# Substitutions in a nanobody against a bacterial HIT domain protein

The target, a bacterial HIT domain-containing protein: MDCLFCKIIKKEIPAEIIYEDDRSLAILDINPRAPGHAMVMPKIHSQTILDLPENKLGLLFEAVKKVAGLIQKGLKPEGFTIGINQGRISGQVIDHLHVHVIPRFEGDGGASVHSVVNNPPKESLKDIADKIKVKS

The starting nanobody (VHH): QWQLVESGGGLVQAGGSLRLSCTASGFIVRDVYSGWYRQTAGNEREWVAFIYINGKAFYADSVKGRFTISRDNAKNTVYLQMNSLKPEDTAVYYCATAARKHGWRQSWGQGTPVTVSS

This is the structural model for those sequences.
Amino acid sequence: MDCLFCKIIKKEIPAEIIYEDDRSLAILDINPRAPGHAMVMPKIHSQTILDLPENKLGLLFEAVKKVAGLIQKGLKPEGFTIGINQGRISGQVIDHLHVHVIPRFEGDGGASVHSVVNNPPKESLKDIADKIKVKS
Amino acid sequence: QWQLVESGGGLVQAGGSLRLSCTASGFIVRDVYSGWYRQTAGNEREWVAFIYINGKAFYADSVKGRFTISRDNAKNTVYLQMNSLKPEDTAVYYCATAARKHGWRQSWGQGTPVTVSS
Repeated sequence: MDCLFCKIIKKEIPAEIIYEDDRSLAILDINPRAPGHAMVMPKIHSQTILDLPENKLGLLFEAVKKVAGLIQKGLKPEGFTIGINQGRISGQVIDHLHVHVIPRFEGDGGASVHSVVNNPPKESLKDIADKIKVKS
Repeated sequence: QWQLVESGGGLVQAGGSLRLSCTASGFIVRDVYSGWYRQTAGNEREWVAFIYINGKAFYADSVKGRFTISRDNAKNTVYLQMNSLKPEDTAVYYCATAARKHGWRQSWGQGTPVTVSS
């Protein structure tokens, strides 16, 4: 496997590992946006949240909760921004699913998830919802 | 096509120093990481020192404080300065590098032997 994160999971490439269980690994981001900025990933290779089996998806988010708890105790951030970049358009560079856990501090210069994009729909919310819902 | 060429190995007494070099021959646009590995007979290669493109370096516990990895982008060269060498450091040393353009594909050198006599 030529995936960077798979190599880190196999310990073929070093990283700052802060959490590991049988199913998940968490490392510090090498270009962090905040102290304690971490990435939590499943050990199996899945590109996106859509590719990971449902029974493994819950286990991934249990690891996310544990990692946030460890960071809370160690760094005492005032909050977190937790998110996934899915696809190259969203900034996913490595094709291995990983959840960013970004500790937040007063004065950190950051914003909310509402600031990620500015492409409001021209259609009504009803029309958009009808396109998404399962049709009879 | 490009290749990695290691040099600087040899025989040295315990307590001595060596500087290994790994030079890319050909064209490299930009590395994501470069690393040094070593291999003793009958064992798998193990990483020894690593440097990411942003300058963050990692060292195996057995070499921390004795080895230093650095890079010279103008020369397309990665160095491993090995100080206070021990007989346990005897191995064939390999460099490896990866670039984003090749799907994170890792390329290896041919290896340079290092022997540390007691």

The site consists mostly of target loop residues, including D2, C3, K11 to E16, I30, N31, V93 and I94, with L4, K7, I8 and R88 in helices. The binder's CDR2 lies against target I13 to E16 and I30, while its CDR3 reaches target D2, L4 and I94. Numbering runs sequentially along each chain and follows no antibody scheme.

All structures, and all judgments of whether binding rises, falls or holds, are computed rather than measured. Each round makes a substitution in the current lead, the best design so far.

## Round 1: K56Y

With K56Y, the modelled complex seems more tightly bound, and the variant becomes the current lead. In CDR2, the lysine rests against target I30, whereas the tyrosine only grazes I30 and E16. These light contacts do not explain the gain.

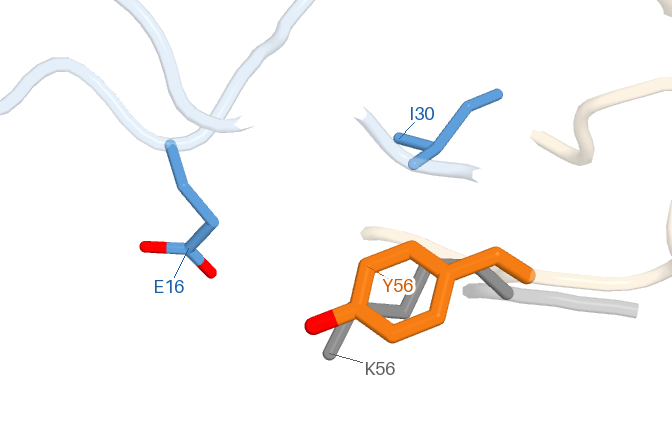
K56Y beside target E16 and I30, with the old side chain gray, the new one orange and target residues blue. Dashes in these pictures mark polar contacts in a single prediction; some don't hold up in repeat predictions, and the text doesn't count them.

## Round 2: Q106Y

The Q106Y variant is predicted to underperform the current lead and is set aside. The CDR3 glutamine touches target K7, and the tyrosine extends to I13 as well. Binder Y52 also gains contact with target I13, but binder R105 loses its packing against target D2, which may offset the additions.

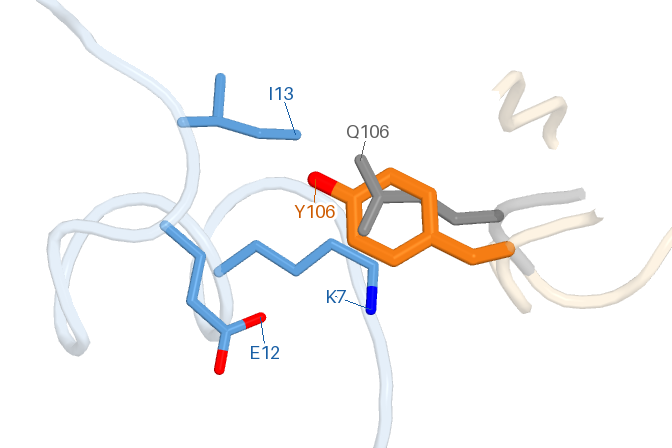
Q106Y with target K7, E12 and I13.

## Round 3: A98I

A98I seems to help predicted binding and is carried forward. The CDR3 alanine makes no lasting target contact, while isoleucine reaches target K7 and I13. The larger hydrophobic side chain plausibly fills space that a methyl group leaves empty. Elsewhere, binder Y56 and F58 settle against target I30, and binder R105 gives up packing against target D2.

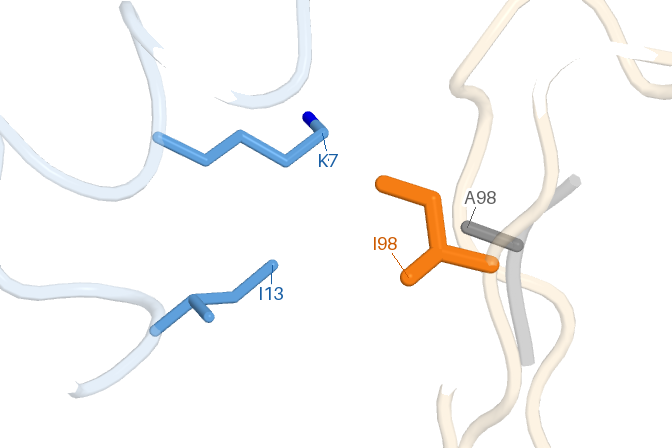
A98I with target K7 and I13.

## Round 4: Y52F

Y52F yields a binder expected to grip the target less firmly than the current lead. The CDR2 tyrosine lies against target I30 and hydrogen-bonds to the backbone of P14. Phenylalanine touches both I13 and I30 but lacks the hydroxyl for that bond, and the extra packing apparently cannot compensate. Tyrosine stays.

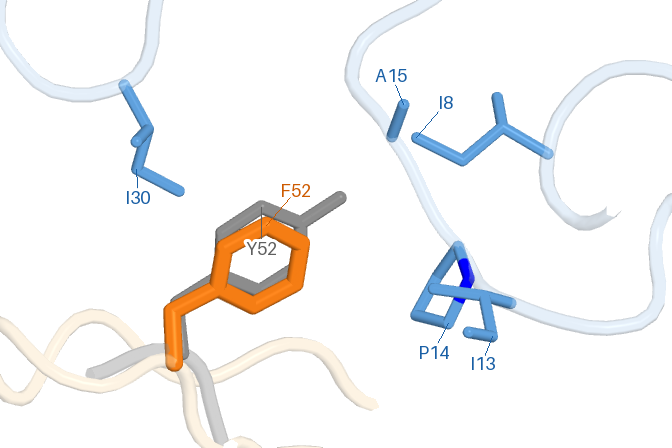
Y52F among target I8, I13, P14, A15 and I30.

## Round 5: W104H

Following W104H, computed binding is reduced, so tryptophan is retained. Both residues contact target C3, L4 and I94 from CDR3, but the smaller, more polar histidine probably covers this hydrophobic patch less well. Binder R100 also ceases to sit near the like charge of target R88, without rescuing the variant.

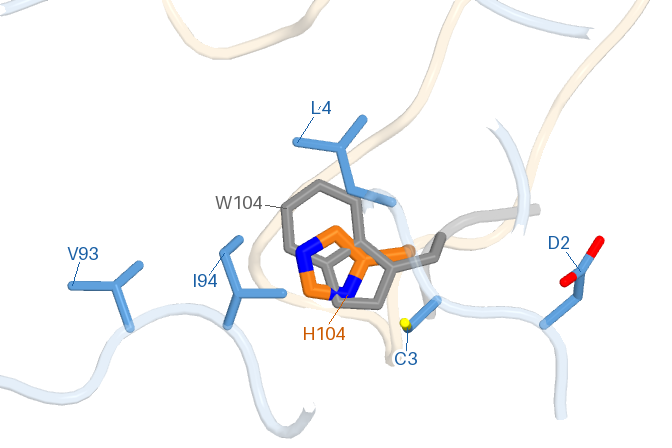
W104H among target D2, C3, L4, V93 and I94.

## Round 6: R100G

With R100G, the modelled complex seems more loosely bound, and the lead is unchanged. The CDR3 arginine touches target V93 while sitting near the positively charged R88. Glycine removes that possible repulsion but holds no contact of its own. Either the lost packing or a more flexible loop could be responsible.

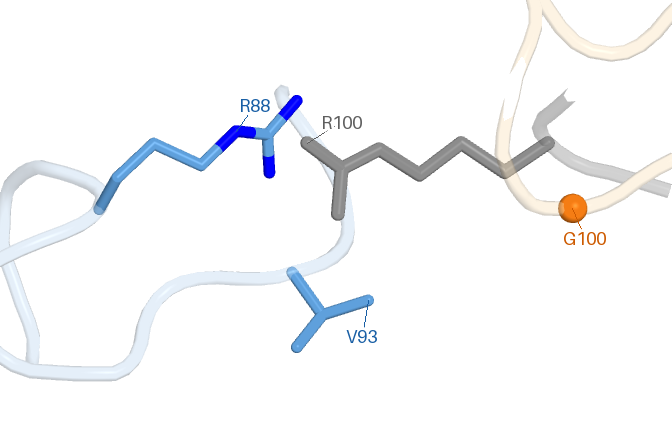
R100G with target R88 and V93.

## Round 7: F58V

The F58V variant is predicted to fall far below the current lead and is dropped. In CDR2, the phenylalanine ring spans target P14, A15, E16 and I30, whereas valine reaches only P14. Hydrophobic character alone appears insufficient without the breadth to cover this surface.

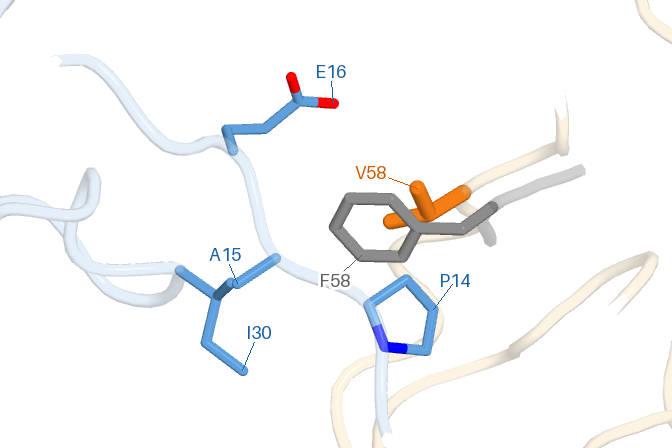
F58V with target P14, A15, E16 and I30.

## Round 8: R100F

R100F seems to hurt predicted binding and is not kept. Phenylalanine leaves the arginine's neighbours, target R88 and V93, for L4 and I94. Meanwhile, binder W104 trades target L4 for D2 and K7, and binder I98 loses target K7. The new ring may be competing for a patch that the tryptophan already covers.

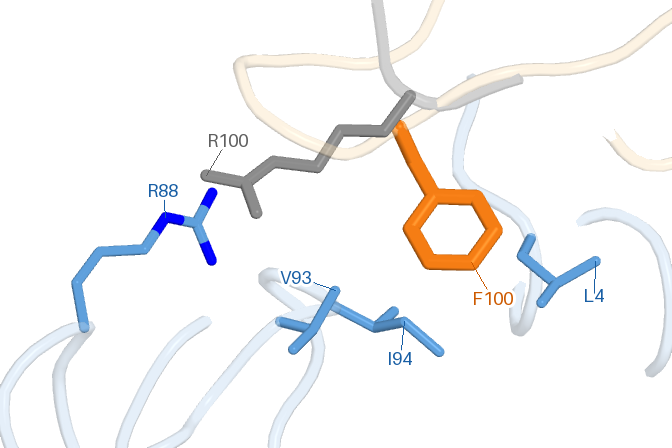
R100F among target L4, R88, V93 and I94.

## Round 9: R100K

R100K yields a binder expected to grip about as firmly as the current lead, which keeps its arginine. Lysine still places a positive charge near target R88, and it replaces packing against target V93 with a hydrogen bond to that residue's backbone. The similar outcome fits the similar chemistry.

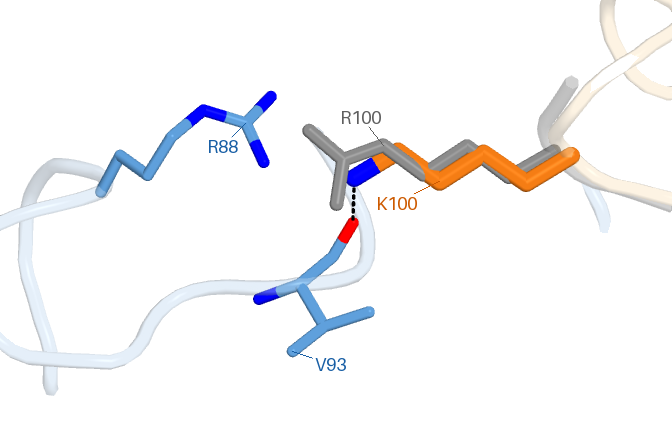
R100K with target R88 and V93.

## Round 10: N54L

Following N54L, computed binding weakens, and asparagine stays. This CDR2 residue hydrogen-bonds to target N31 and to the backbone of target I30. Leucine is similar in size and touches both residues, but its side chain cannot form those bonds, which likely accounts for the loss.

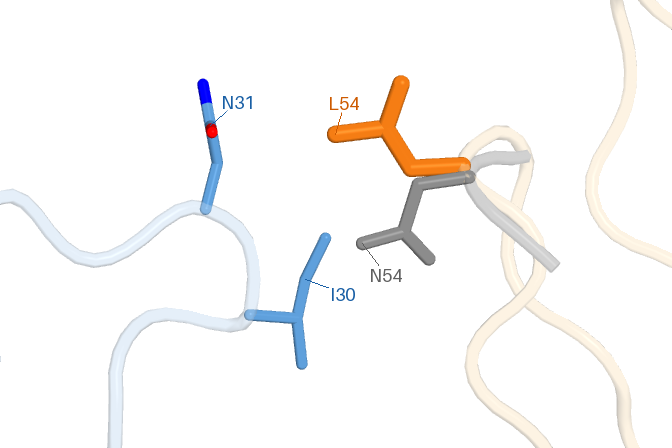
N54L with target I30 and N31.

## Round 11: N54F

With N54F, the modelled complex seems less tightly bound, so the lead stands. Phenylalanine also replaces the hydrogen bonds to target I30 and N31 with nonpolar contact, and binder F58 loses its hold on I30. Together, the two substitutions suggest that polar pairing matters more here than bulk.

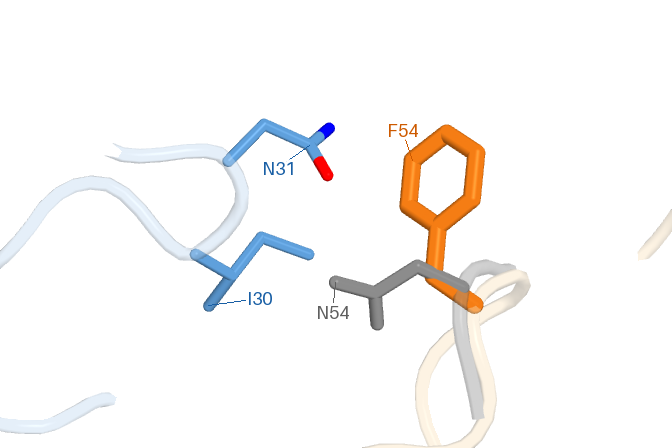
N54F with target I30 and N31.

## Round 12: F58N

The F58N variant is predicted to underperform the current lead by a wide margin and is discarded. Asparagine keeps contact with target P14 and adds a hydrogen bond to E16, but loses the ring's packing against A15, E16 and I30. As with valine, a short side chain seems to leave too much uncovered.

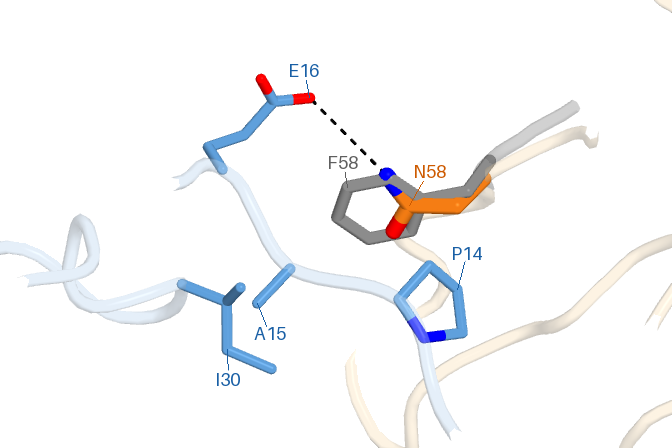
F58N with target P14, A15, E16 and I30.

## Round 13: Q106Y

Q106Y seems to help predicted binding and joins the current lead. Where glutamine touches only target K7, tyrosine keeps that contact and both leans on and hydrogen-bonds to target E12.

The only sequence difference from round 2 is A98I. With binder I98 now against target I13, the tyrosine may be steered from I13 toward E12. A substitution's value can thus depend on the rest of the binder.

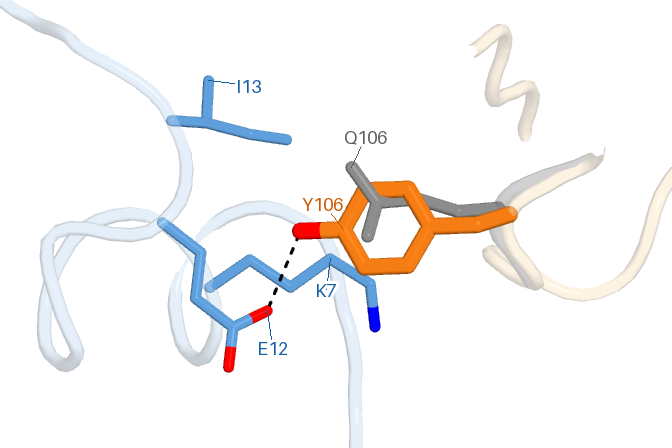
Q106Y beside target K7, E12 and I13.

## Round 14: W104G

W104G yields a binder expected to hold the target less firmly than the current lead, and it is set aside. The backbone hydrogen bond to target K7 survives, but packing against C3, L4 and I94 disappears, probably the main cost. Binder Y56 also loses a hydrogen bond to target E16, while binder R100 shifts from target R88 to V93.

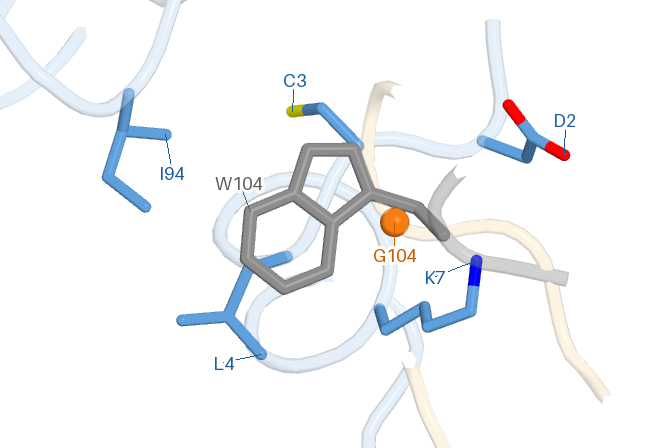
W104G among target D2, C3, L4, K7 and I94.

## Round 15: F58N

Following F58N, now in the lead carrying Y106, computed binding is greatly reduced, and phenylalanine stays. Asparagine again exchanges broad packing for contact with target P14 and a hydrogen bond to E16. Binder Y52 also loses target I13. The preference for the ring holds in both backgrounds.

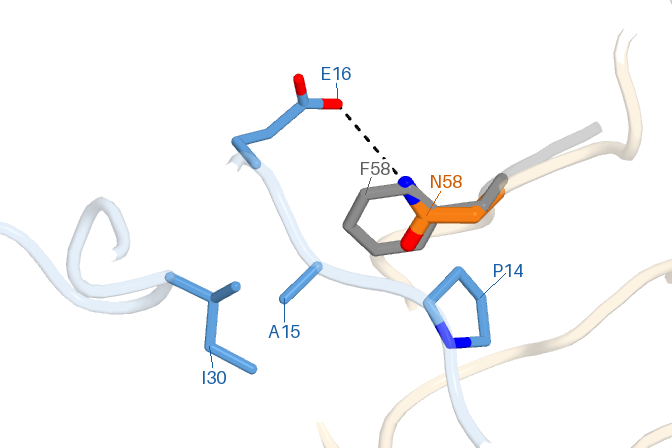
F58N beside target P14, A15, E16 and I30.

## Round 16: F50L

With F50L, the modelled complex seems far more loosely bound, and the variant is dropped. Both side chains meet target I13 and P14 from CDR2, and binder R100 even gains contact with target V93, so the contacts do not explain the drop. A flat aromatic face may fit against the proline better than branched leucine does.

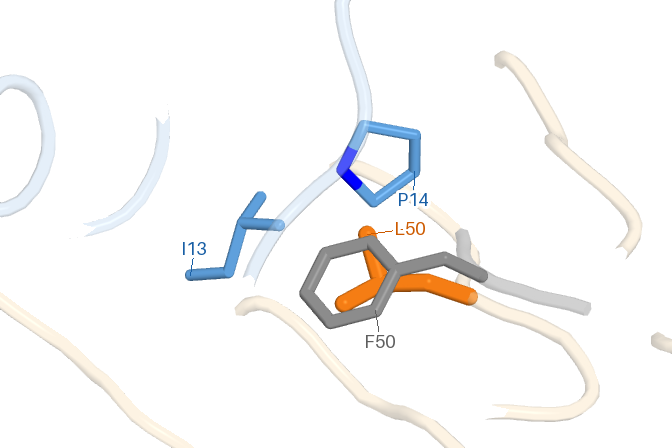
F50L with target I13 and P14.

## Round 17: F58W

The F58W variant is predicted to trail the current lead and is not adopted. Tryptophan preserves packing against target P14, A15 and E16 but misses I30, and binder Y56 loses its hydrogen bond to E16. The penalty is milder than for valine or asparagine, suggesting that a larger ring does part of the job.

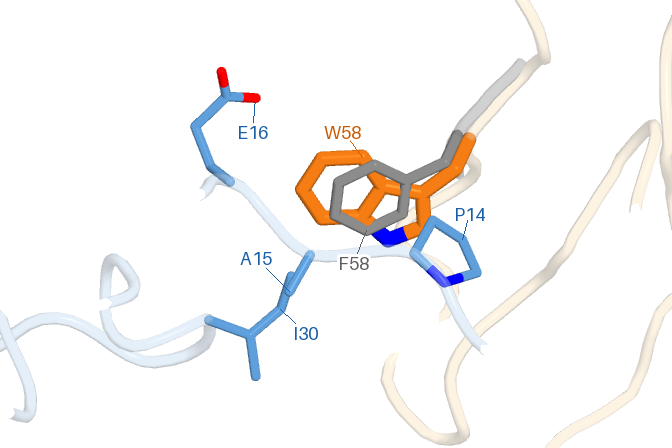
F58W with target P14, A15, E16 and I30.

## Round 18: R100A

R100A seems to make little difference to predicted binding, so the lead stands. Here the arginine merely sits near target R88, and alanine has no stable target contact. Neither length nor charge therefore appears necessary. Glycine's penalty may instead reflect loop flexibility, although that round uses an earlier lead.

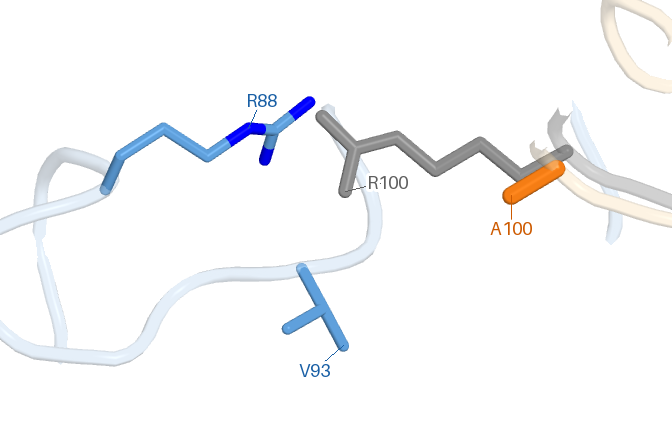
R100A with target R88 and V93.

## The final design

The best design overall carries K56Y/A98I/Q106Y: QWQLVESGGGLVQAGGSLRLSCTASGFIVRDVYSGWYRQTAGNEREWVAFIYINGYAFYADSVKGRFTISRDNAKNTVYLQMNSLKPEDTAVYYCATIARKHGWRYSWGQGTPVTVSS

It is predicted to bind far better than the starting nanobody, and its interface is modelled with confidence.

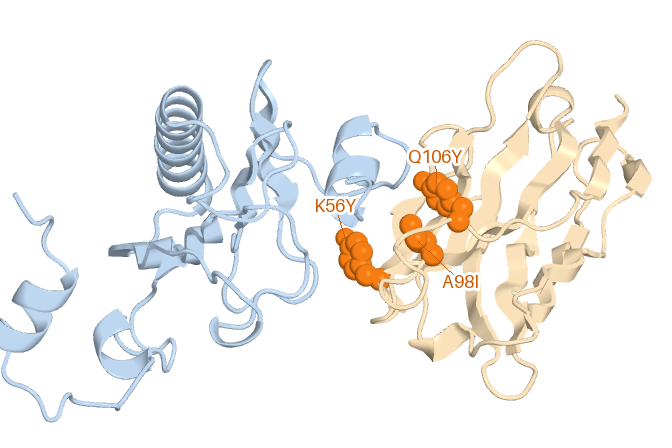
The whole final complex, with the target pale blue, the binder pale orange and the K56Y/A98I/Q106Y side chains as orange spheres.

## What this target wants from a binder

The predictions favor an aromatic CDR2 surface over target I13 to E16 and I30. Binder F50 and F58 appear to carry it, since replacing them brings the largest losses. Alongside them, the preferred residues can hydrogen-bond: binder Y52 to the backbone of target P14, N54 to target I30 and N31, and Y56 to target E16.

In CDR3, the predictions favor a large hydrophobic W104 over target C3, L4 and I94, an aliphatic I98 against target K7 and I13, and, once I98 is present, Y106 bonding to target E12. Binder position 100 accepts arginine, lysine or alanine.

The binder choices to avoid are leucine at 50, loss of the hydroxyl at 52, hydrophobic residues at 54, short side chains or the bulkier tryptophan at 58, glycine or phenylalanine at 100, and histidine or glycine at 104.